Q: The starting design is a 74-residue minibinder: PMRALRKLLLAILRAAKRAGIPLDLKNRNFLLAQRPFIRAIREAGKTMSKGEQRRLRRNVKKMYYELVAEVRAE

Its target is a DUF551 domain-containing protein from Oscillospiraceae: MRAIDSDALKEYIKKTDLTAVERGALLQAISNMPTLTPPNEPLTLKELREMDDEPVWCCPKNDSAKGSWMIVGPNGCENITSFAIYDDYGTGWLAYRRPPEVSP

This is the structural model for those sequences.
């Protein structure tokens, strides 16, 4: 699958030999298409353990802003200063593919 | 194992500084630079008890802050 730049597509459509109605309908359709941005919900333990040696954002439960990047390993996630053991995953800490957004 | 870990960590920190990567655990590129060091810690701990592993990680954390200060002063 090959991704395209929807903003570039919109600019191309603005330059076409279409009526204003046709152009507006196409631009609206493009704007209504779902994005390919992957979700950033908390990872399940199964998903997390499948991401061995990959970077994840780990943080205390209910305080995702106090997290840090860690590497997924066999017994937990770790970086130079910290180790988060799987035993309390979900109750003590959560992992995300990227830092959760604090505000829009 | 601390002598070898110190040498490796220092090399990583200097390389990250030269590359303009912030020496900050909230930075994803710095975490990626840490991969070889994290593997080395894991390898060193394979033959250790859980207590020895906790002491190893405590010593590594202290060493990290010492070396970051040294690299920043360079």

How do the two sit together?

A: All structures and binding effects here come from computational prediction, not laboratory measurement. A binder loop carrying Leu25 and Lys26 hydrogen-bonds to target Trp69. The binder's second helix lies across target Pro55, Trp69, Met70, Ile71 and Ile80, while its Arg39 and Arg42 form salt bridges with target Asp53 and Glu78, respectively. The third helix rests mainly against the target loop bearing Ile80 and Thr81.

Q: The first trial swaps leucine 31 to valine and leucine 32 to valine in the binder's second helix. Both leucines touch target Pro55, and Leu31 also meets target Trp69, Met70 and Ile71. What happens?

A: Computed binding goes up, making this the best design so far. Val31 gives up only the contact with target Pro55, which Val32 still touches and binder Arg28 now reaches. Shorter side chains may let the helix settle better, though neither swap can take the credit alone.

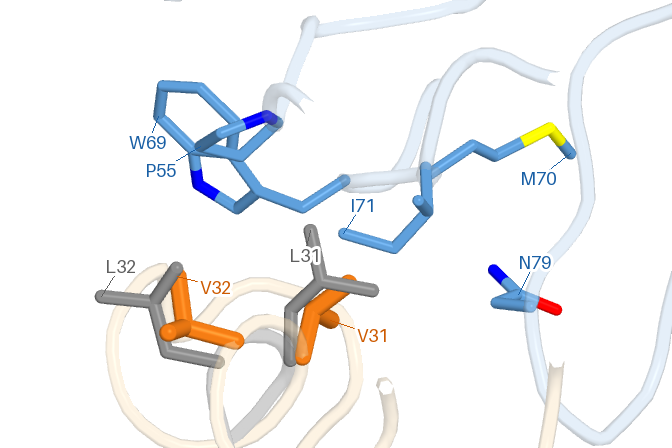
Leucines 31 and 32 to valine near target Pro55, Trp69 and Ile71, with old side chains gray, new ones orange and target residues blue. Only one of the repeated predictions is pictured each time, with dashes for its possible hydrogen bonds; some don't hold up in repeat predictions, and the text doesn't count them.

Q: What about arginine 42 to tyrosine? The arginine lies against target Pro74 and pairs with target Glu78.

A: The swap is predicted to be tolerated, but is not carried forward. Tyrosine keeps the proline contact without the salt bridge, suggesting that this charge pair is dispensable.

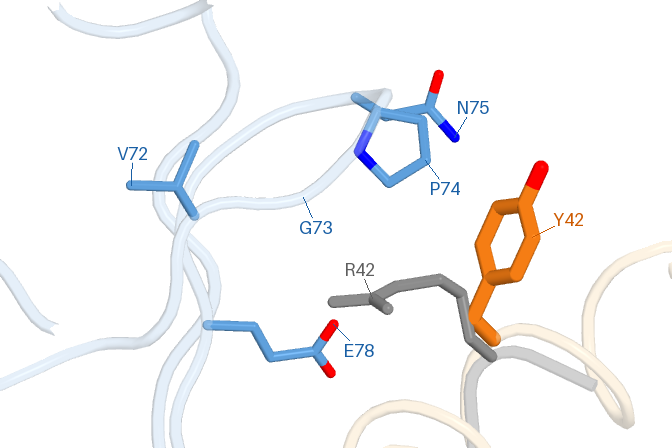
Arginine 42 to tyrosine, beside target Pro74 and Glu78.

Q: Next come lysine 26 to phenylalanine and, in the third helix, lysine 61 to histidine. Lys26 touches target Trp57 and hydrogen-bonds to target Ala65, Gly67 and Trp69, while Lys61 touches target Thr81.

A: The pair underperforms the best design so far in silico. Both packing contacts survive and binder Ile38 gains one with target Ile71, but Phe26 makes none of the lysine's hydrogen bonds. A less secure loop may be the cost.

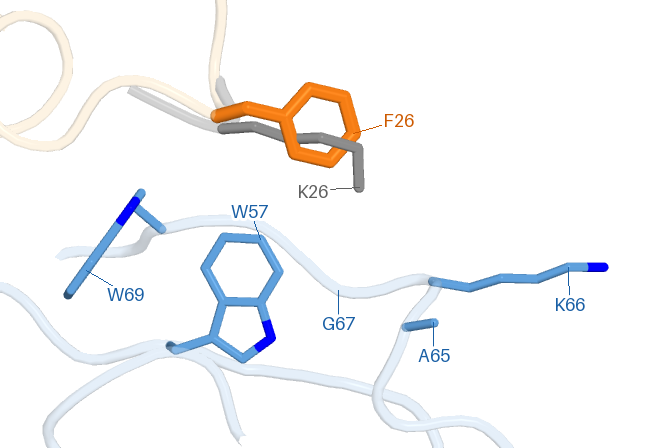
Lysine 26 to phenylalanine, with target Trp57, Ala65, Gly67 and Trp69.

Q: Suppose arginine 42 to tyrosine is combined with arginine 28 to isoleucine. Arg28, in the second helix, rests on target Pro55 and Trp69.

A: Computed binding goes down sharply. Ile28 touches the same residues and Tyr42 again lacks the salt bridge. Elsewhere, binder Lys26 loses its bond to target Ala65, and binder Arg35 gains a salt bridge to target Asp53. Since Tyr42 alone is tolerated, Ile28 is the likely cause, though its contacts do not show why.

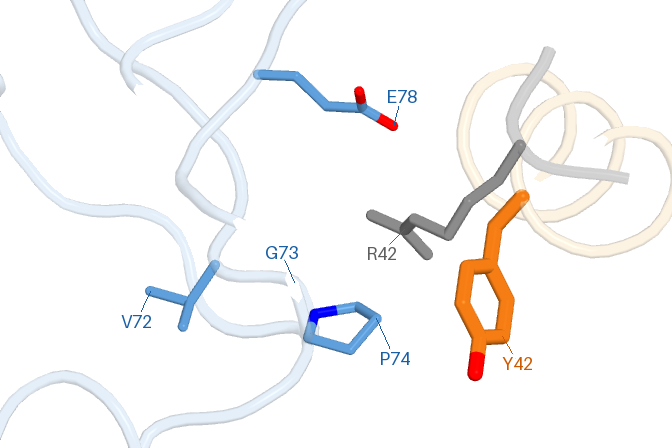
Arginine 42 to tyrosine in the paired swap, near target Pro74 and Glu78.

Q: How do lysine 26 to threonine and lysine 61 to valine fare, replacing the loop's hydrogen-bonding lysine and the one against target Thr81?

A: They come out about level by the score and are not kept. Val61 still meets target Thr81, and Thr26 retains both the contact with target Trp57 and the backbone bond to target Trp69. Phe26 lacks that bond, so it may matter more than either lysine's charge.

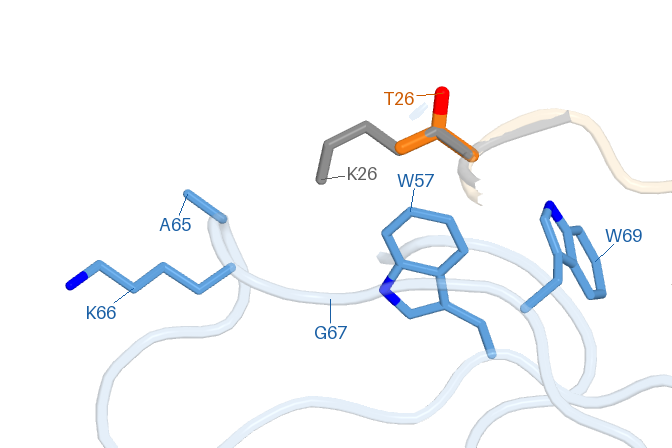
Lysine 26 to threonine, alongside target Trp57 and Trp69.

Q: Another trial pairs valine 31 to aspartate with arginine 42 to tyrosine. Val31 sits against target Trp69, Met70 and Ile71, and Arg42 bridges to target Glu78.

A: This is predicted to be highly damaging. Asp31 keeps those neighbors and even hydrogen-bonds to the backbone of target Met70, while the position 42 salt bridge and the bond from binder Lys26 to target Ala65 disappear. With Tyr42 tolerated alone, the probable penalty is placing a charge in a hydrophobic patch.

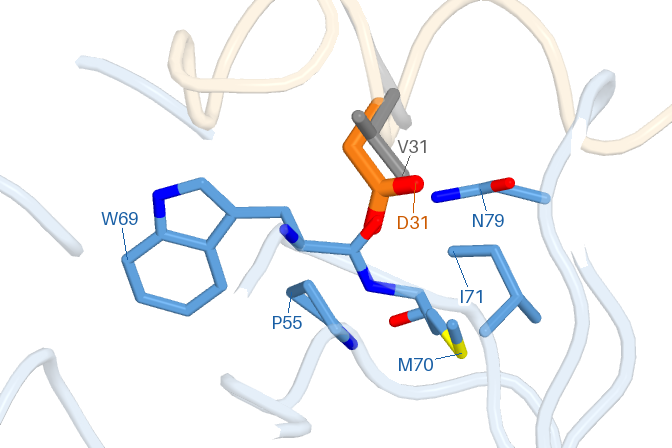
Valine 31 to aspartate near target Trp69, Met70 and Ile71, with the old binder overlaid on the new pose.

Q: And arginine 35 to phenylalanine with lysine 61 to asparagine? Arg35 bonds to the backbone of target Asp53 and touches target Ile71; Lys61 touches target Thr81.

A: The variant is inferior by the score. Asn61 adds a bond to the backbone of target Thr81, while Phe35 touches both of the arginine's partners without a hydrogen bond. The salt bridge to target Asp53 shifts from binder Arg39 to Arg42, which leaves target Pro74. A nonpolar ring may suit this acidic spot poorly.

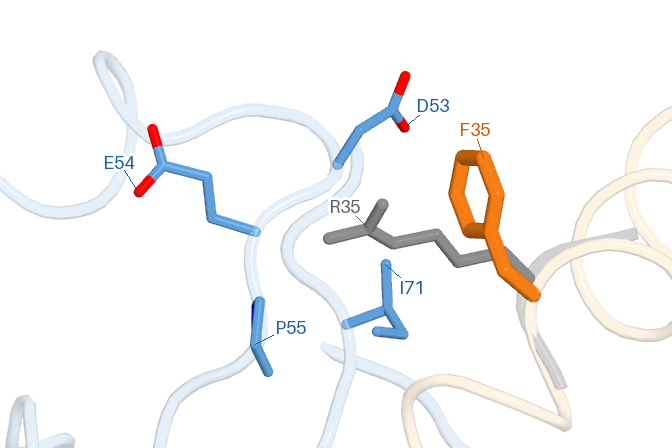
Arginine 35 to phenylalanine, next to target Asp53 and Ile71.

Q: What follows from arginine 28 to glycine plus isoleucine 38 to tyrosine? Arg28 covers target Pro55 and Trp69, and Ile38 meets target Glu78 and Asn79.

A: It underperforms by a wide margin in silico. Gly28 hardly reaches target Trp69. Tyr38 adds contacts with target Ile71 and Ile80, but binder Gln34 loses its bond to the latter's backbone. Lost packing, a more flexible helix and crowding by the ring could each contribute.

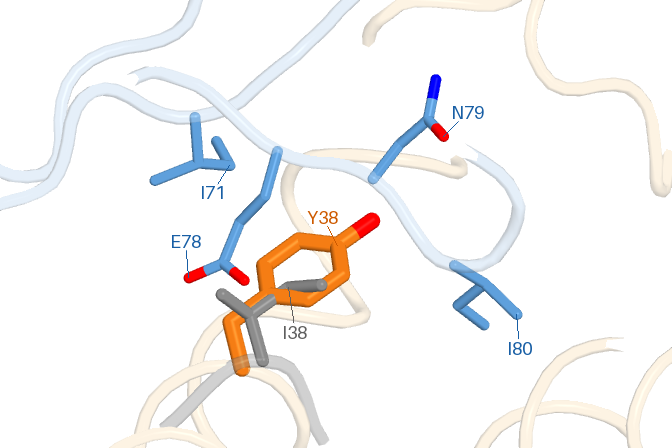
Isoleucine 38 to tyrosine, among target Ile71, Glu78, Asn79 and Ile80.

Q: Now take valine 32 to tryptophan and glutamine 34 to methionine. Val32 touches target Pro55, while Gln34 lies against target Ile80 and bonds to its backbone.

A: Computed binding is essentially unchanged, so neither is adopted. Both residues keep their packing partners, although Met34 cannot make the hydrogen bond. Gains elsewhere, including a salt bridge from binder Arg35 to target Asp53, may offset the losses. Position 32 seems to have room for bulk.

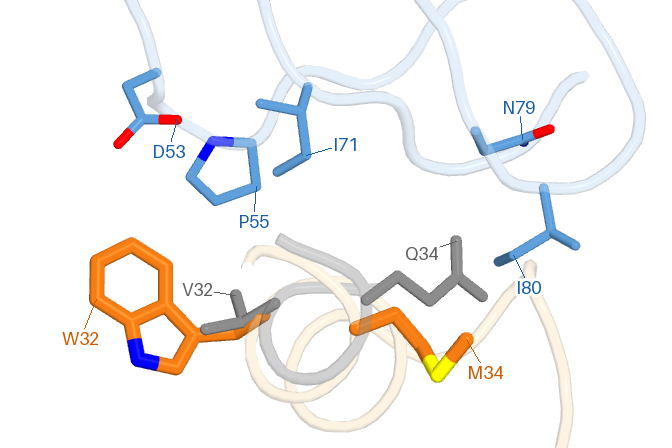
Valine 32 to tryptophan and glutamine 34 to methionine, with target Pro55 and Ile80.

Q: What of arginine 28 to proline with phenylalanine 37 to methionine? The arginine contacts target Pro55 and Trp69, the phenylalanine target Ile80.

A: Computed binding goes down. Met37 still meets target Ile80, but Pro28 retains only target Trp69. Proline's short reach and missing backbone hydrogen could be responsible, though the swaps are not separated here.

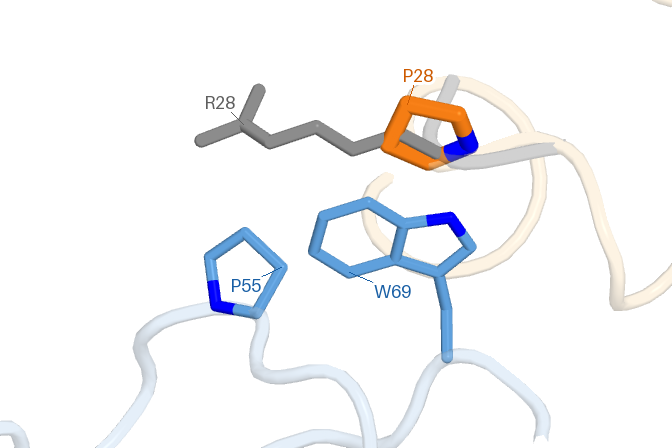
Arginine 28 to proline, facing target Pro55 and Trp69.

Q: And if arginine 28 to proline comes instead with tyrosine 65 to phenylalanine, where the third helix touches target Thr81?

A: That variant is far inferior by the score. Pro28 again loses target Pro55, and Phe65 keeps target Thr81. This adds to the suspicion that Arg28 matters, but the contacts leave the larger drop unexplained.

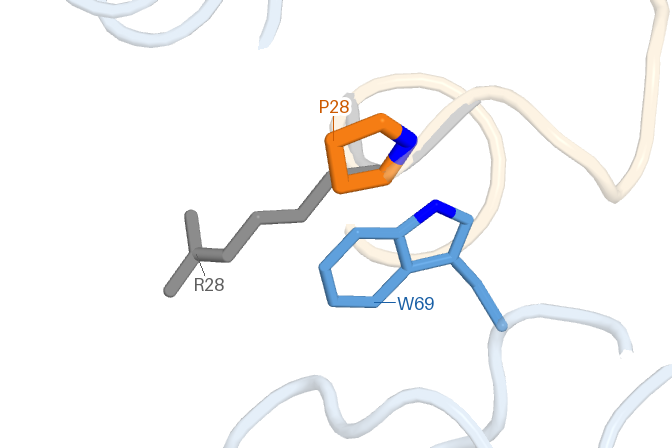
Arginine 28 to proline beside target Trp69, with the old binder superimposed on the new pose.

Q: In the binder's first helix, Leu9 only grazes target Ile80. What does leucine 9 to phenylalanine do?

A: It makes no real difference in silico and is set aside. Phe9 and binder Val60 both now lean on target Ile80, so extra contact does not necessarily improve the prediction.

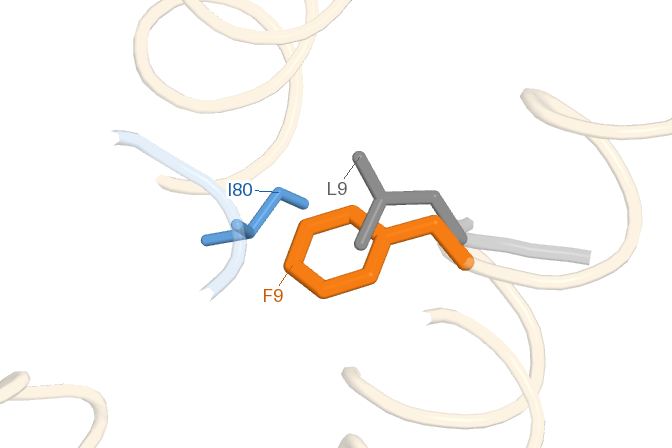
Leucine 9 to phenylalanine, near target Ile80.

Q: How about isoleucine 38 to leucine with valine 60 to isoleucine? Ile38 contacts target Glu78 and Asn79, while Val60, in the third helix, just brushes target Ile80.

A: The pair is predicted to be advantageous and joins Val31 and Val32 in the best design so far. Leu38 keeps both contacts and adds target Ile71, Ile60 remains marginal, and binder Arg57 leaves target Phe83. Better hydrophobic fit is plausible, but either swap could supply it.

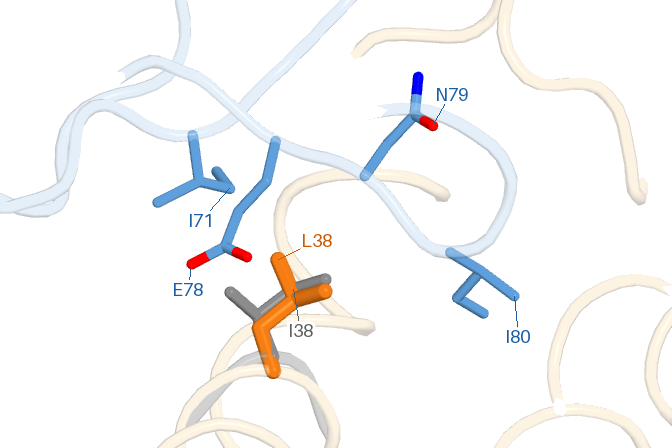
Isoleucine 38 to leucine, with target Ile71, Glu78 and Asn79.

Q: From there, a trial makes valine 31 to methionine and glutamine 34 to methionine. Val31 nestles against target Trp69, Met70 and Ile71, and Gln34 bonds to target Ile80.

A: Computed binding goes down steeply. Met31 trades target Met70 for Asn79, and Met34 lacks the hydrogen bond. The binder loop also suffers: Leu25 loses its backbone bond to target Trp69 and its contact with target Asn79, and Lys26 leaves target Trp57. As Met34 is tolerated in an earlier pairing, the longer residue at 31 probably disturbs the loop.

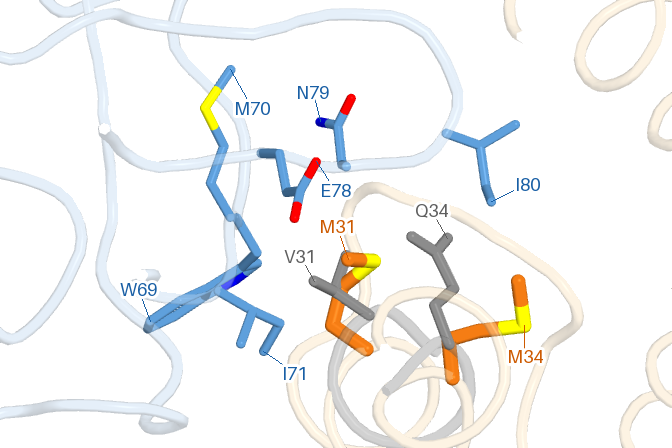
Valine 31 and glutamine 34 to methionine, near target Trp69, Met70, Asn79 and Ile80.

Q: In that loop, Leu25 touches target Asn79 and Thr81, besides its backbone bond to target Trp69. What comes of leucine 25 to asparagine?

A: It outperforms the best design so far in silico and takes its place. Asn25 preserves the backbone bond and adds hydrogen bonds to target Asn79 and Thr81. Its amide likely satisfies polar groups that leucine could only cover.

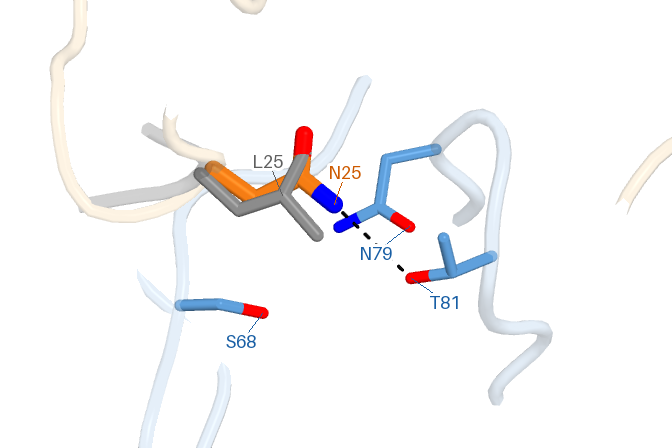
Leucine 25 to asparagine, beside target Ser68, Asn79 and Thr81.

Q: What about asparagine 25 to proline, at that hydrogen-bonding position, together with phenylalanine 37 to glutamate, where the ring rests on target Ile80?

A: This is predicted to be severely damaging. No reliable arrangement of the complex emerges, so new contacts cannot be described. In principle, proline lacks asparagine's hydrogen-bond donors, and glutamate is a poor partner for a hydrophobic side chain.

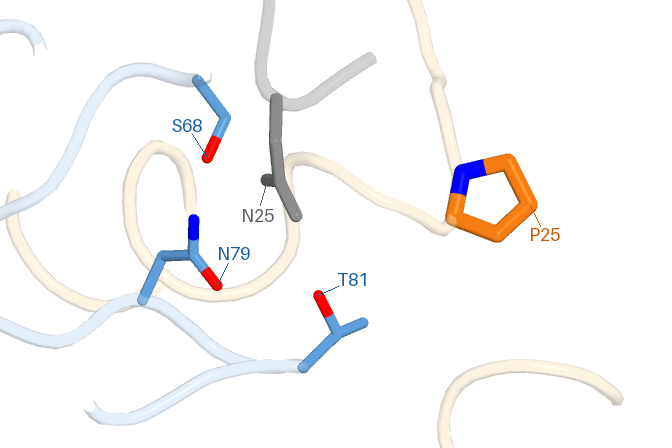
Asparagine 25 to proline near target Ser68, Asn79 and Thr81, with the variant placed on the earlier design's pose.

Q: Consider glutamine 34 to isoleucine and arginine 35 to tyrosine. The old residues bond to the backbones of target Ile80 and Asp53, respectively.

A: The combination is inferior by the score. Ile34 scarcely meets target Ile80, whereas Tyr35 still hydrogen-bonds to target Asp53 and touches target Ile71. Among other shifts, binder Asn25 loses its bond to target Asn79, and binder Leu38 trades target Ile71 for Ile80. The helix may sit less well, through either swap.

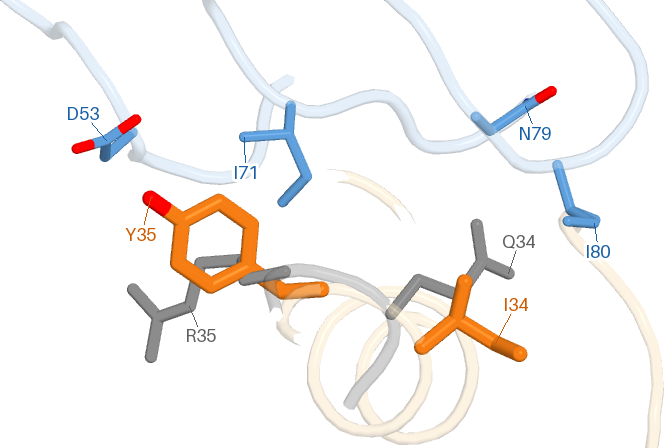
Glutamine 34 to isoleucine and arginine 35 to tyrosine, with target Asp53, Ile71 and Ile80.

Q: And leucine 38 to isoleucine alone, where the leucine touches target Ile71, Glu78 and Asn79?

A: Computed binding holds about steady, and Leu38 stays. Isoleucine now reaches the same partners, which cautions against crediting the earlier paired gain to leucine alone.

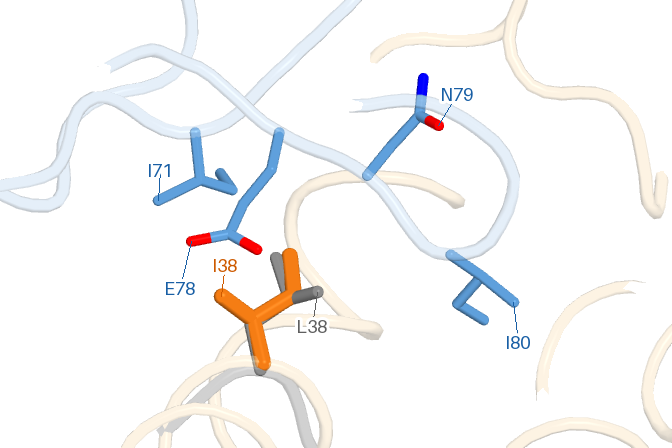
Leucine 38 to isoleucine, against target Ile71, Glu78 and Asn79.

Q: Which design is best overall?

A: The one carrying Asn25, Val31, Val32, Leu38 and Ile60. It is far superior to the start by the score, and its interface is confidently predicted. Its sequence is: PMRALRKLLLAILRAAKRAGIPLDNKNRNFVVAQRPFLRAIREAGKTMSKGEQRRLRRNIKKMYYELVAEVRAE

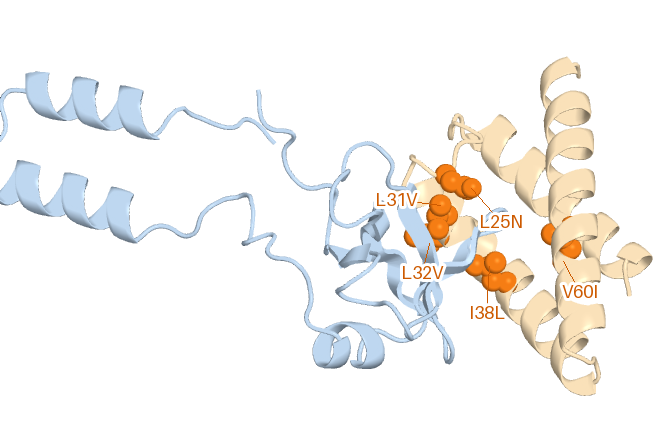
The whole final complex, with the target pale blue, the binder pale orange and side chains that differ from the start as orange spheres.

Q: So what does this target want from a binder?

A: The predictions favor a loop held by backbone bonds to target Trp69, with asparagine at 25 bonding to target Asn79 and Thr81. Along the second helix, they favor arginine at 28 over target Pro55 and Trp69, a compact hydrophobic residue at 31 against target Trp69, Met70 and Ile71, arginine at 35 by target Asp53, and leucine or isoleucine at 38. Binder Gln34, Phe37 and Tyr64 cover target Ile80, while binder positions 9, 32 and 42 appear more forgiving.

They disfavor aspartate or methionine at 31 and replacing Arg28. Variants with aromatic rings at 26, 35 or 38, or with proline at 25 and glutamate at 37, also fall behind. All of these warnings come from paired swaps, so blame on any one residue remains an inference.